Interviewer: The surface this binder covers is mostly a helical stretch of a bacterial RelE/ParE family toxin, from a type II toxin-antitoxin system. The target's sequence is MGYVIEYFNSSVQTDIEAWPAGLKARYRALTLRMADHGSNLGMPHTRALGGGLFEIRVKSAEGIGRAFHCTLIGRRIVILHGYVKKSDKTPAKVLRIARNRMNEVLQHGT

The starting minibinder has 88 residues: MSLIEEVIKKAKKYFDKEELKMIKKLLYGELSGKEDPEEVIDGLYFIKAVLLLLAEKGKNAEKYKKLAKKFQKFIKAFKEFLKEKKKQ

Modelled complex:
């Protein structure tokens, strides 16, 4: 029995699906592997950010992508937010969005 | 036998001759130079992702969906092969 990949909402999914093709393919590969094995694939692919928040890490010739996720009871992985990096640092706003969405899904059991 | 050669050898069981032509090109393109089993597994999932994304473009969608399903069966078998080697 594997994991189910869910999205916080359709906008998160649509935004990531609009990523440059190489980043999108690398992202898809990791979510397929996560569906088979679970949310924590380890560095360099995923990083724990504390409090149950995790970061998917992908790169290609087109740039660097990050997607934030958490795991709910019942083998459900929720993708909370996606971001294509313009710099080495993840903006505080991006992290705040991801943590707020995590808190929301944990309260509602999504 | 190198890990990519093992991958190619085992993939022959899952694809017909025409399918294998494309699959071998993808395998060599992604896995050449990779000797770490974890990197090979990452590459196999990347190829599956490429097949699914091609299916989503609409043209030949059923062909690529079918290839992706076959490729998943191959990934499963190859992971089992790696587990058996690890026990030895």
């Amino acid at each position: 029995m594997g994991y189910v990949i869910e999205y916080f909402n359709s906008s998160v999914q649509t935004d990531i699906e609009a990523w440059p093709a190489g980043l999108k393919a690398r992202y898809r590969a990791l979510t397929l592997r996560m569906a088979d094995h679970g949310s924590n694939l380890g560095m360099p692919h995923t990083r724990a950010l504390g409090g149950g928040l995790f970061e998917i890490r992908v790169k290609s010739a087109e740039g660097i992508g990050r997607a934030f996720h958490c795991t709910l009871i019942g083998r459900r992985i929720v993708i909370l937010h996606g971001y294509v990096k313009k710099s080495d640092k993840t903006p505080a706003k991006v992290l705040r969005i991801a943590r707020n969405r995590m808190n929301e899904v944990l309260q509602h059991g999504t | 036998m190198s890990l990519i050669e093992e991958v190619i050898k085992k993939a022959k069981k899952y694809f017909d001759k025409e399918e294998l032509k494309m699959i071998k090109k993808l395998l060599y393109g992604e896995l050449s130079g990779k000797e770490d089993p974890e990197e090979v597994i990452d590459g196999l999932y990347f190829i599956k992702a490429v097949l699914l994304l091609l299916a989503e473009k609409g043209k030949n969608a059923e062909k690529y969906k079918k290839l992706a399903k076959k490729f998943q069966k191959f990934i499963k078998a190859f992971k089992e092969f790696l587990k058996e080697k690890k026990k030895q």

How do they meet?

Designer: Every structure and binding outcome here comes from computation, not measurement. The target presents A25, A29 and L32 among the charged R26, R28, R33 and D36, with K24, H37 and a loop residue, H45, nearby. The binder covers them mainly with its third helix. Each step is compared with the parent, the best design so far.

Interviewer: The first step combines binder mutations E38→N, F46→L and L53→Y. Do they weaken or strengthen the grip?

Designer: They are predicted to weaken it. N38 keeps a hydrogen bond to the target's R33 in place of a salt bridge. L46 still rests against A25 and R26 and adds A29, but Y53 leaves A25 and only grazes K24 and R28. The binder's E30 and K79 also lose their bonds to the target's R26 and H37. No single mutation can be blamed.

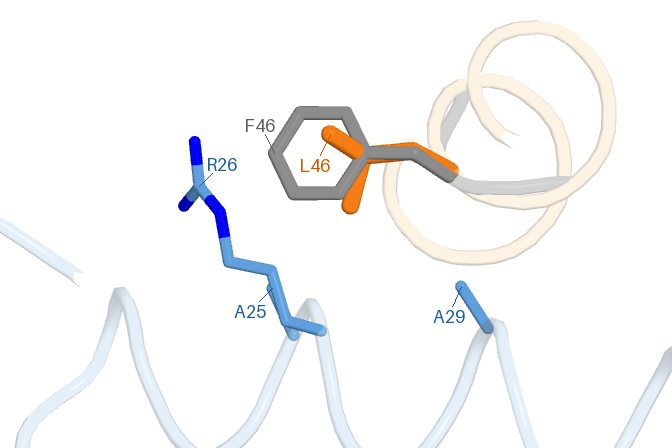
F46→L beside target residues A25, R26 and A29, with the old side chain gray, the new one orange and the target blue. Each close-up shows one of several predicted models, with close polar atoms joined by dashes; the description keeps to bonds found in a majority of the models.

Interviewer: Does the binder bind better with L53→F alone?

Designer: No, worse in the model. Leucine sits against the target's A25, whereas phenylalanine, like tyrosine, merely brushes K24 and R28. An aromatic ring probably fits this spot poorly.

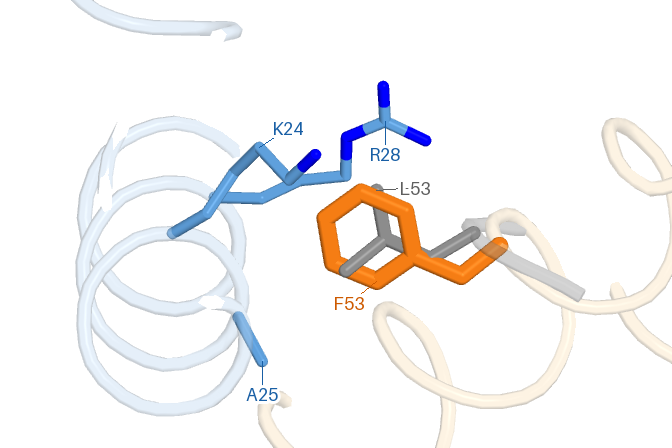
L53→F with the target's K24, A25 and R28.

Interviewer: Is the version with K10→R, K48→R and L52→E a better binder than the parent?

Designer: Yes, it is predicted to be better, and it becomes the parent. The binder's positions 48 and 52 both keep their packing on the target's L32 while gaining salt bridges, R48 to D36 and E52 to R28. Position 10, in the first helix, has no lasting target contact either way, and the binder's Q72 loses its hydrogen bond to D36. The new charge pairs are a plausible explanation, though this step cannot divide the credit.

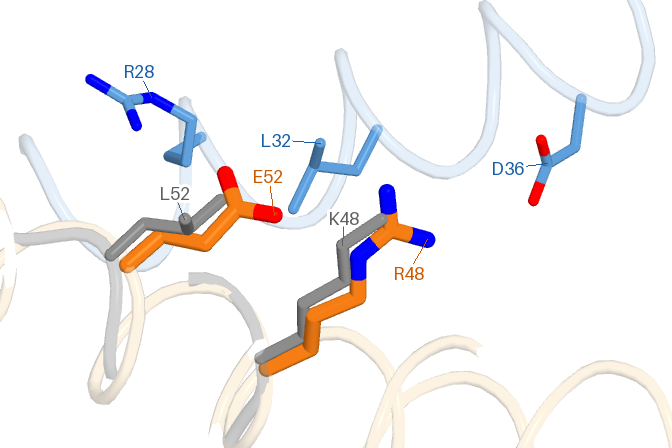
L52→E and K48→R with the target's R28, L32 and D36.

Interviewer: What is the expected affinity change for R48→D?

Designer: A large predicted decrease, with no reliable bound arrangement. Arginine lies against the target's L32 and pairs with D36. Aspartate is much shorter and would likely repel D36.

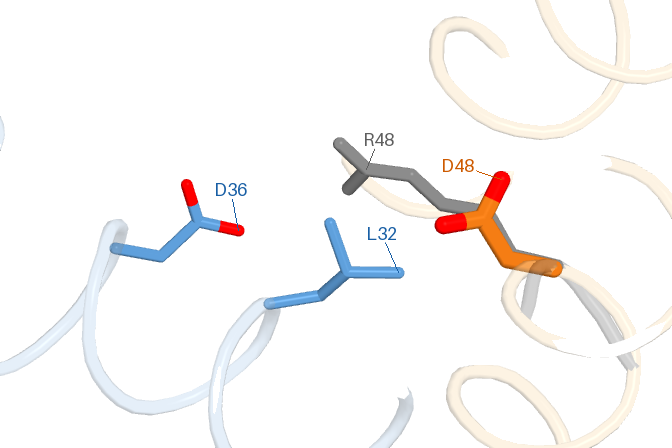
R48→D laid onto the earlier design's pose, with the target's L32 and D36.

Interviewer: Do I41→V, Y45→I and E52→H together tighten or loosen the grip?

Designer: They loosen it greatly in the prediction, leaving the binder's placement uncertain. In the parent, I41 only skims the target's R33, but Y45 lies across L32, R33 and D36 and hydrogen-bonds to D36, while E52 pairs with R28. Losing the tyrosine and the acid could each matter.

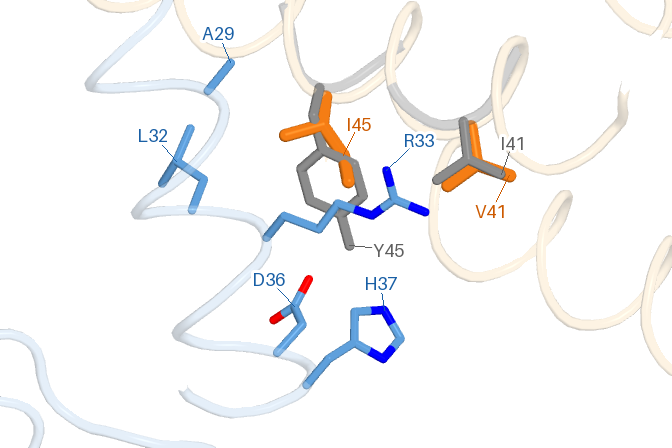
Y45→I and I41→V laid onto the earlier design's pose, with the target's A29, L32, R33, D36 and H37.

Interviewer: Does binding improve with E30→D, V50→I and L53→H?

Designer: No, it is predicted to be much worse, without a dependable pose. The parent's E30, in the second helix, pairs with the target's R26, V50 grazes A25, and L53 rests on K24 and A25. A shorter acid may not reach, and histidine puts another ring at 53, but their effects cannot be separated.

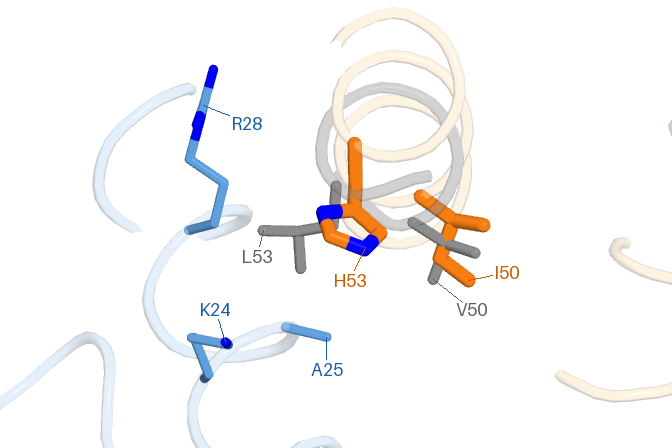
L53→H and V50→I with the target's K24, A25 and R28.

Interviewer: Is the Y45→G version a better binder than the parent?

Designer: No, a far poorer one by prediction, and no convincing complex emerges. Glycine removes both the ring covering the target's L32 and R33 and the hydrogen bond to D36. It also tends to destabilize helices, so the binder's own structure may suffer.

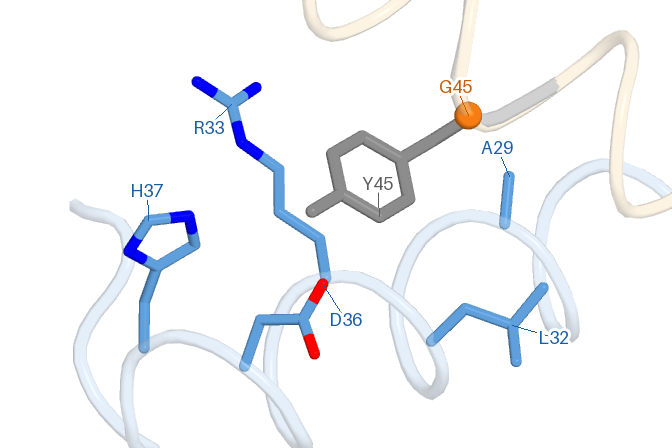
Y45→G laid onto the earlier design's pose, with the target's A29, L32, R33, D36 and H37.

Interviewer: How is affinity expected to change with F46→R?

Designer: The model gives a decrease. Phenylalanine packs against the target's A25 and R26. Arginine gives up that packing and brings a positive charge close to R26, which also loses its salt bridge with the binder's E30. Repulsion and lost nonpolar contact probably both contribute.

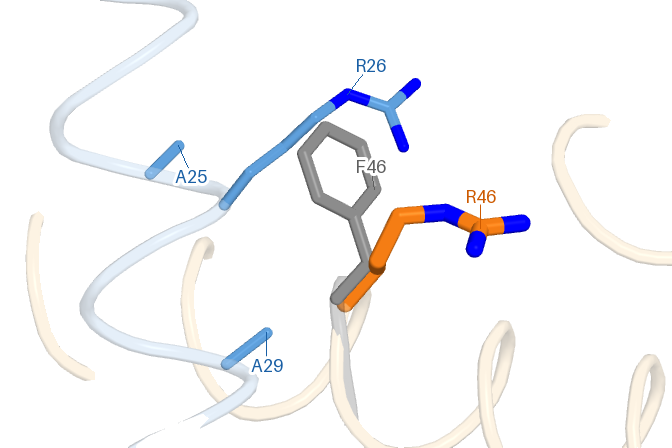
F46→R with the target's A25, R26 and A29.

Interviewer: Does F71→Q weaken or strengthen the grip?

Designer: It is predicted to strengthen it, so Q71 is carried into the new parent. Neither side chain at this fourth-helix position keeps contact with the target. The binder's K57 is no longer close to the target's like-charged K24, but the contacts do not clearly explain the gain.

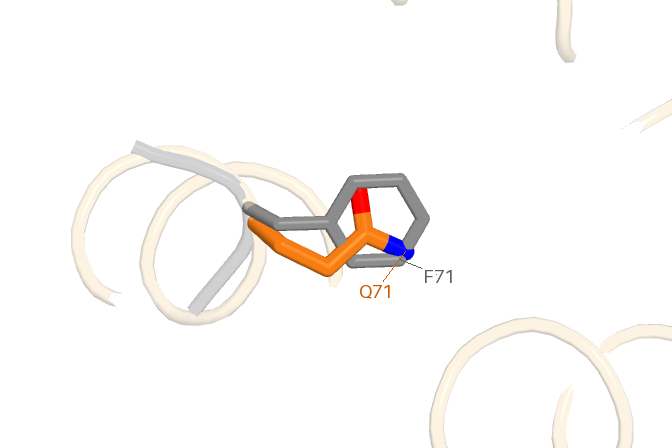
F71→Q, with no target residue close enough to be drawn.

Interviewer: Does the binder bind better with D42→S, A49→Y and E52→V?

Designer: No, far worse in the model, which cannot place it with confidence. The parent's D42 pairs with the target's R33 and hydrogen-bonds to its H45, A49 nestles against R28 and A29, and E52 pairs with R28. Two acids disappear and a bulky ring replaces a methyl group, so there are several possible causes.

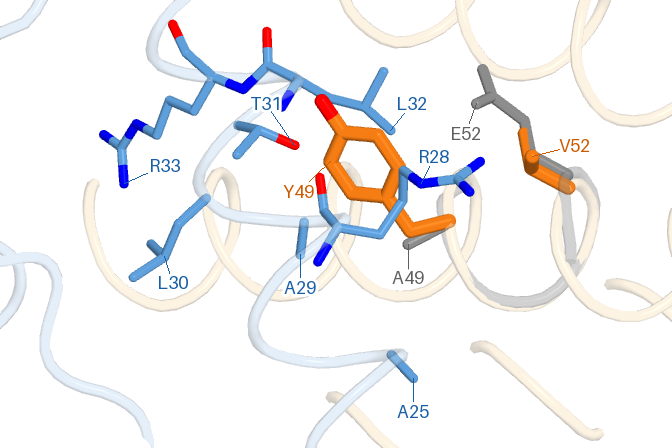
A49→Y and E52→V laid onto the earlier design's pose, with the target's A25, R28, A29, L30, T31, L32 and R33.

Interviewer: Is the E52→M version a better binder than the parent?

Designer: No, it is computed to be poorer. Methionine keeps the contact with the target's L32 but cannot form the salt bridge to R28. That suggests the negative charge contributes something beyond packing.

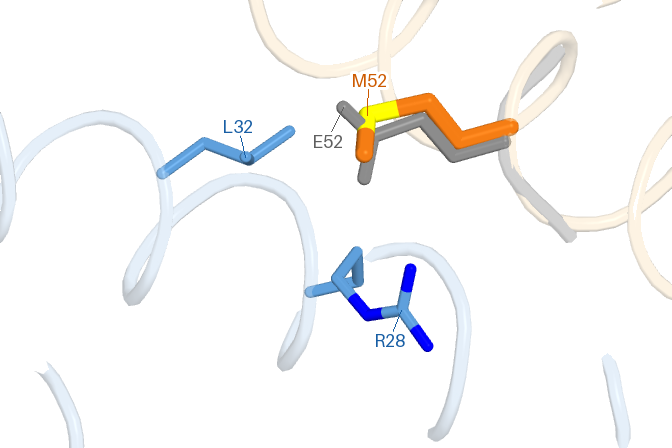
E52→M with the target's R28 and L32.

Interviewer: What affinity change is expected for E52→R?

Designer: A large decrease is predicted. Arginine also touches the target's L32, but replaces R28's partner with a like charge. The binder's D42 loses its hydrogen bond to the target's H45, and L53 loses contact with K24. Acid ahead of neutral, and neutral ahead of base, is the order one would expect beside R28.

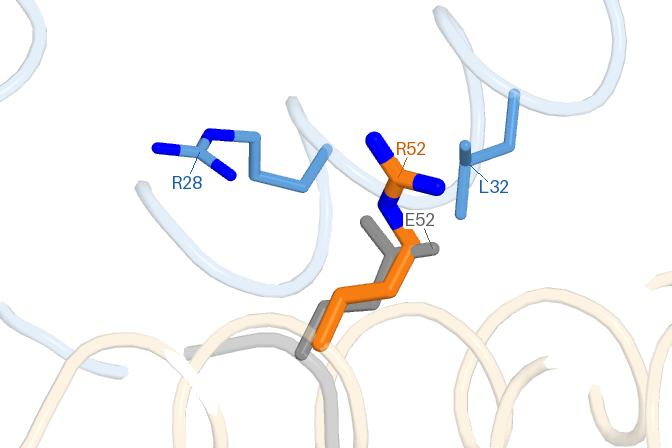
E52→R with the target's R28 and L32.

Interviewer: Does Y45→K strengthen or weaken the hold?

Designer: It weakens it sharply in the prediction, with no trustworthy pose. Lysine could in principle pair with the target's D36, but it lacks tyrosine's broad face and would sit near the positive R33. It also suits helices well, so the loss with glycine probably involves more than helix stability.

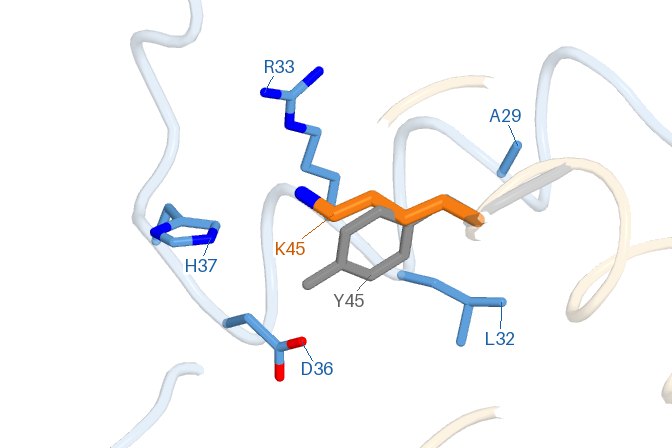
Y45→K laid onto the earlier design's pose, with the target's A29, L32, R33, D36 and H37.

Interviewer: Is binding better with R48→H?

Designer: No, worse as modelled. Histidine still packs against the target's L32, but it is shorter and mostly uncharged, and the salt bridge to D36 is gone. The loss is milder than with aspartate, consistent with removing an attraction without adding a repulsion.

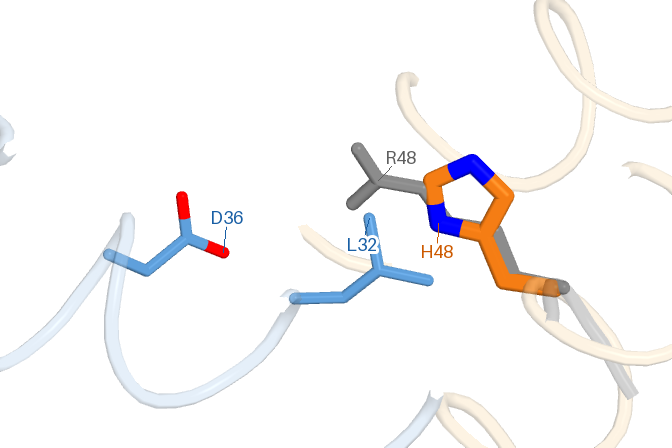
R48→H with the target's L32 and D36.

Interviewer: Does A49→V make a better binder than the parent?

Designer: No, the prediction is a much poorer one. Valine keeps the contacts with the target's R28 and A29 and adds A25, and the binder's E38 gains a backbone hydrogen bond with R33. Yet E52 comes off L32, and L53 off K24. The extra bulk probably shifts the helix, so an added contact need not mean a better fit.

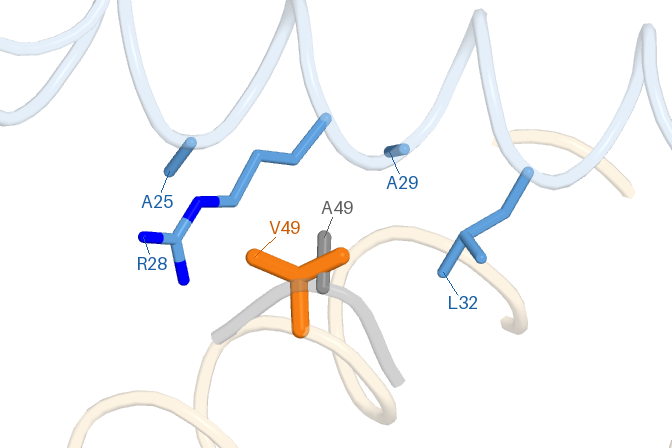
A49→V with the target's A25, R28, A29 and L32.

Interviewer: What is the expected affinity change for F46→K, R48→E and K79→F?

Designer: A steep predicted decrease, with the binding mode unresolved. K46 would put a positive charge by the target's R26, and E48 a negative one by D36. F79 removes a fourth-helix lysine that pairs with D36 and both hydrogen-bonds to and rests against H37. The first two echo earlier single mutations, but their shares here are unknown.

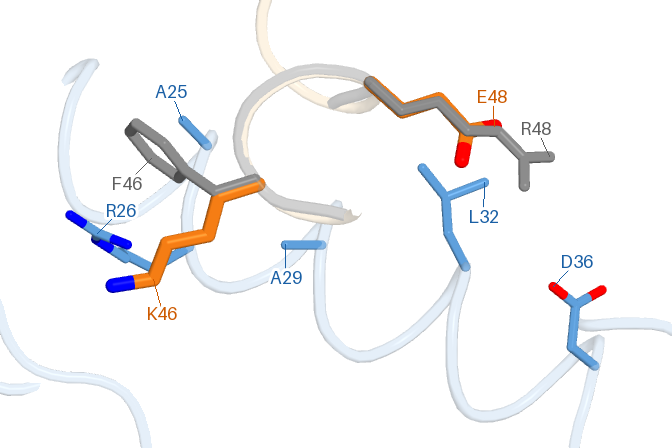
F46→K and R48→E laid onto the earlier design's pose, with the target's A25, R26, A29, L32 and D36.

Interviewer: Which design is best overall?

Designer: The one carrying K10→R, K48→R, L52→E and F71→Q. It is predicted to bind far better than the start, with a confidently modelled interface. Its sequence is MSLIEEVIKRAKKYFDKEELKMIKKLLYGELSGKEDPEEVIDGLYFIRAVLELLAEKGKNAEKYKKLAKKQQKFIKAFKEFLKEKKKQ

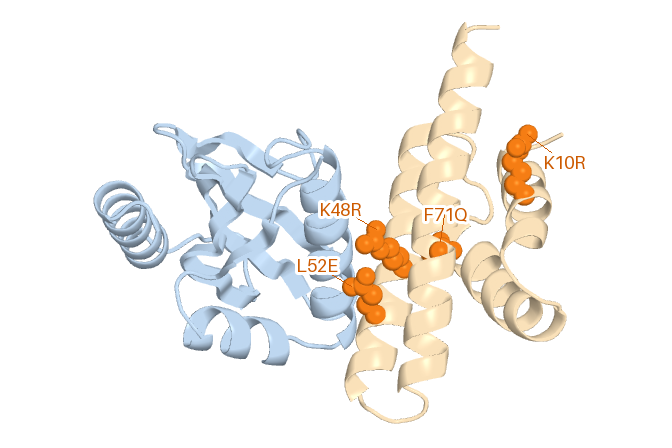
The whole final complex, with the target pale blue, the binder pale orange and the side chains that differ from the start as orange spheres.

Interviewer: What does this target want from a binder?

Designer: The predictions favor a close-fitting helix bordered by complementary charges. On the binder, that means tyrosine at 45 across the target's L32, R33 and D36, phenylalanine at 46 against A25 and R26, a small alanine at 49 against R28 and A29, and leucine at 53 by K24 and A25. They favor a long positive side chain at 48 for D36 and glutamate at 52 for R28, both also packing on L32.

The binder's E30, E38, D42 and E56 pair with the target's arginines, and K79 meets D36 and H37, though none is tested alone. Away from the interface, glutamine is preferred to phenylalanine at 71, for unclear reasons. The predictions argue against replacing Y45, adding bulk at 49, putting rings at 53, or placing a positive charge at 46 or 52 or a negative one at 48.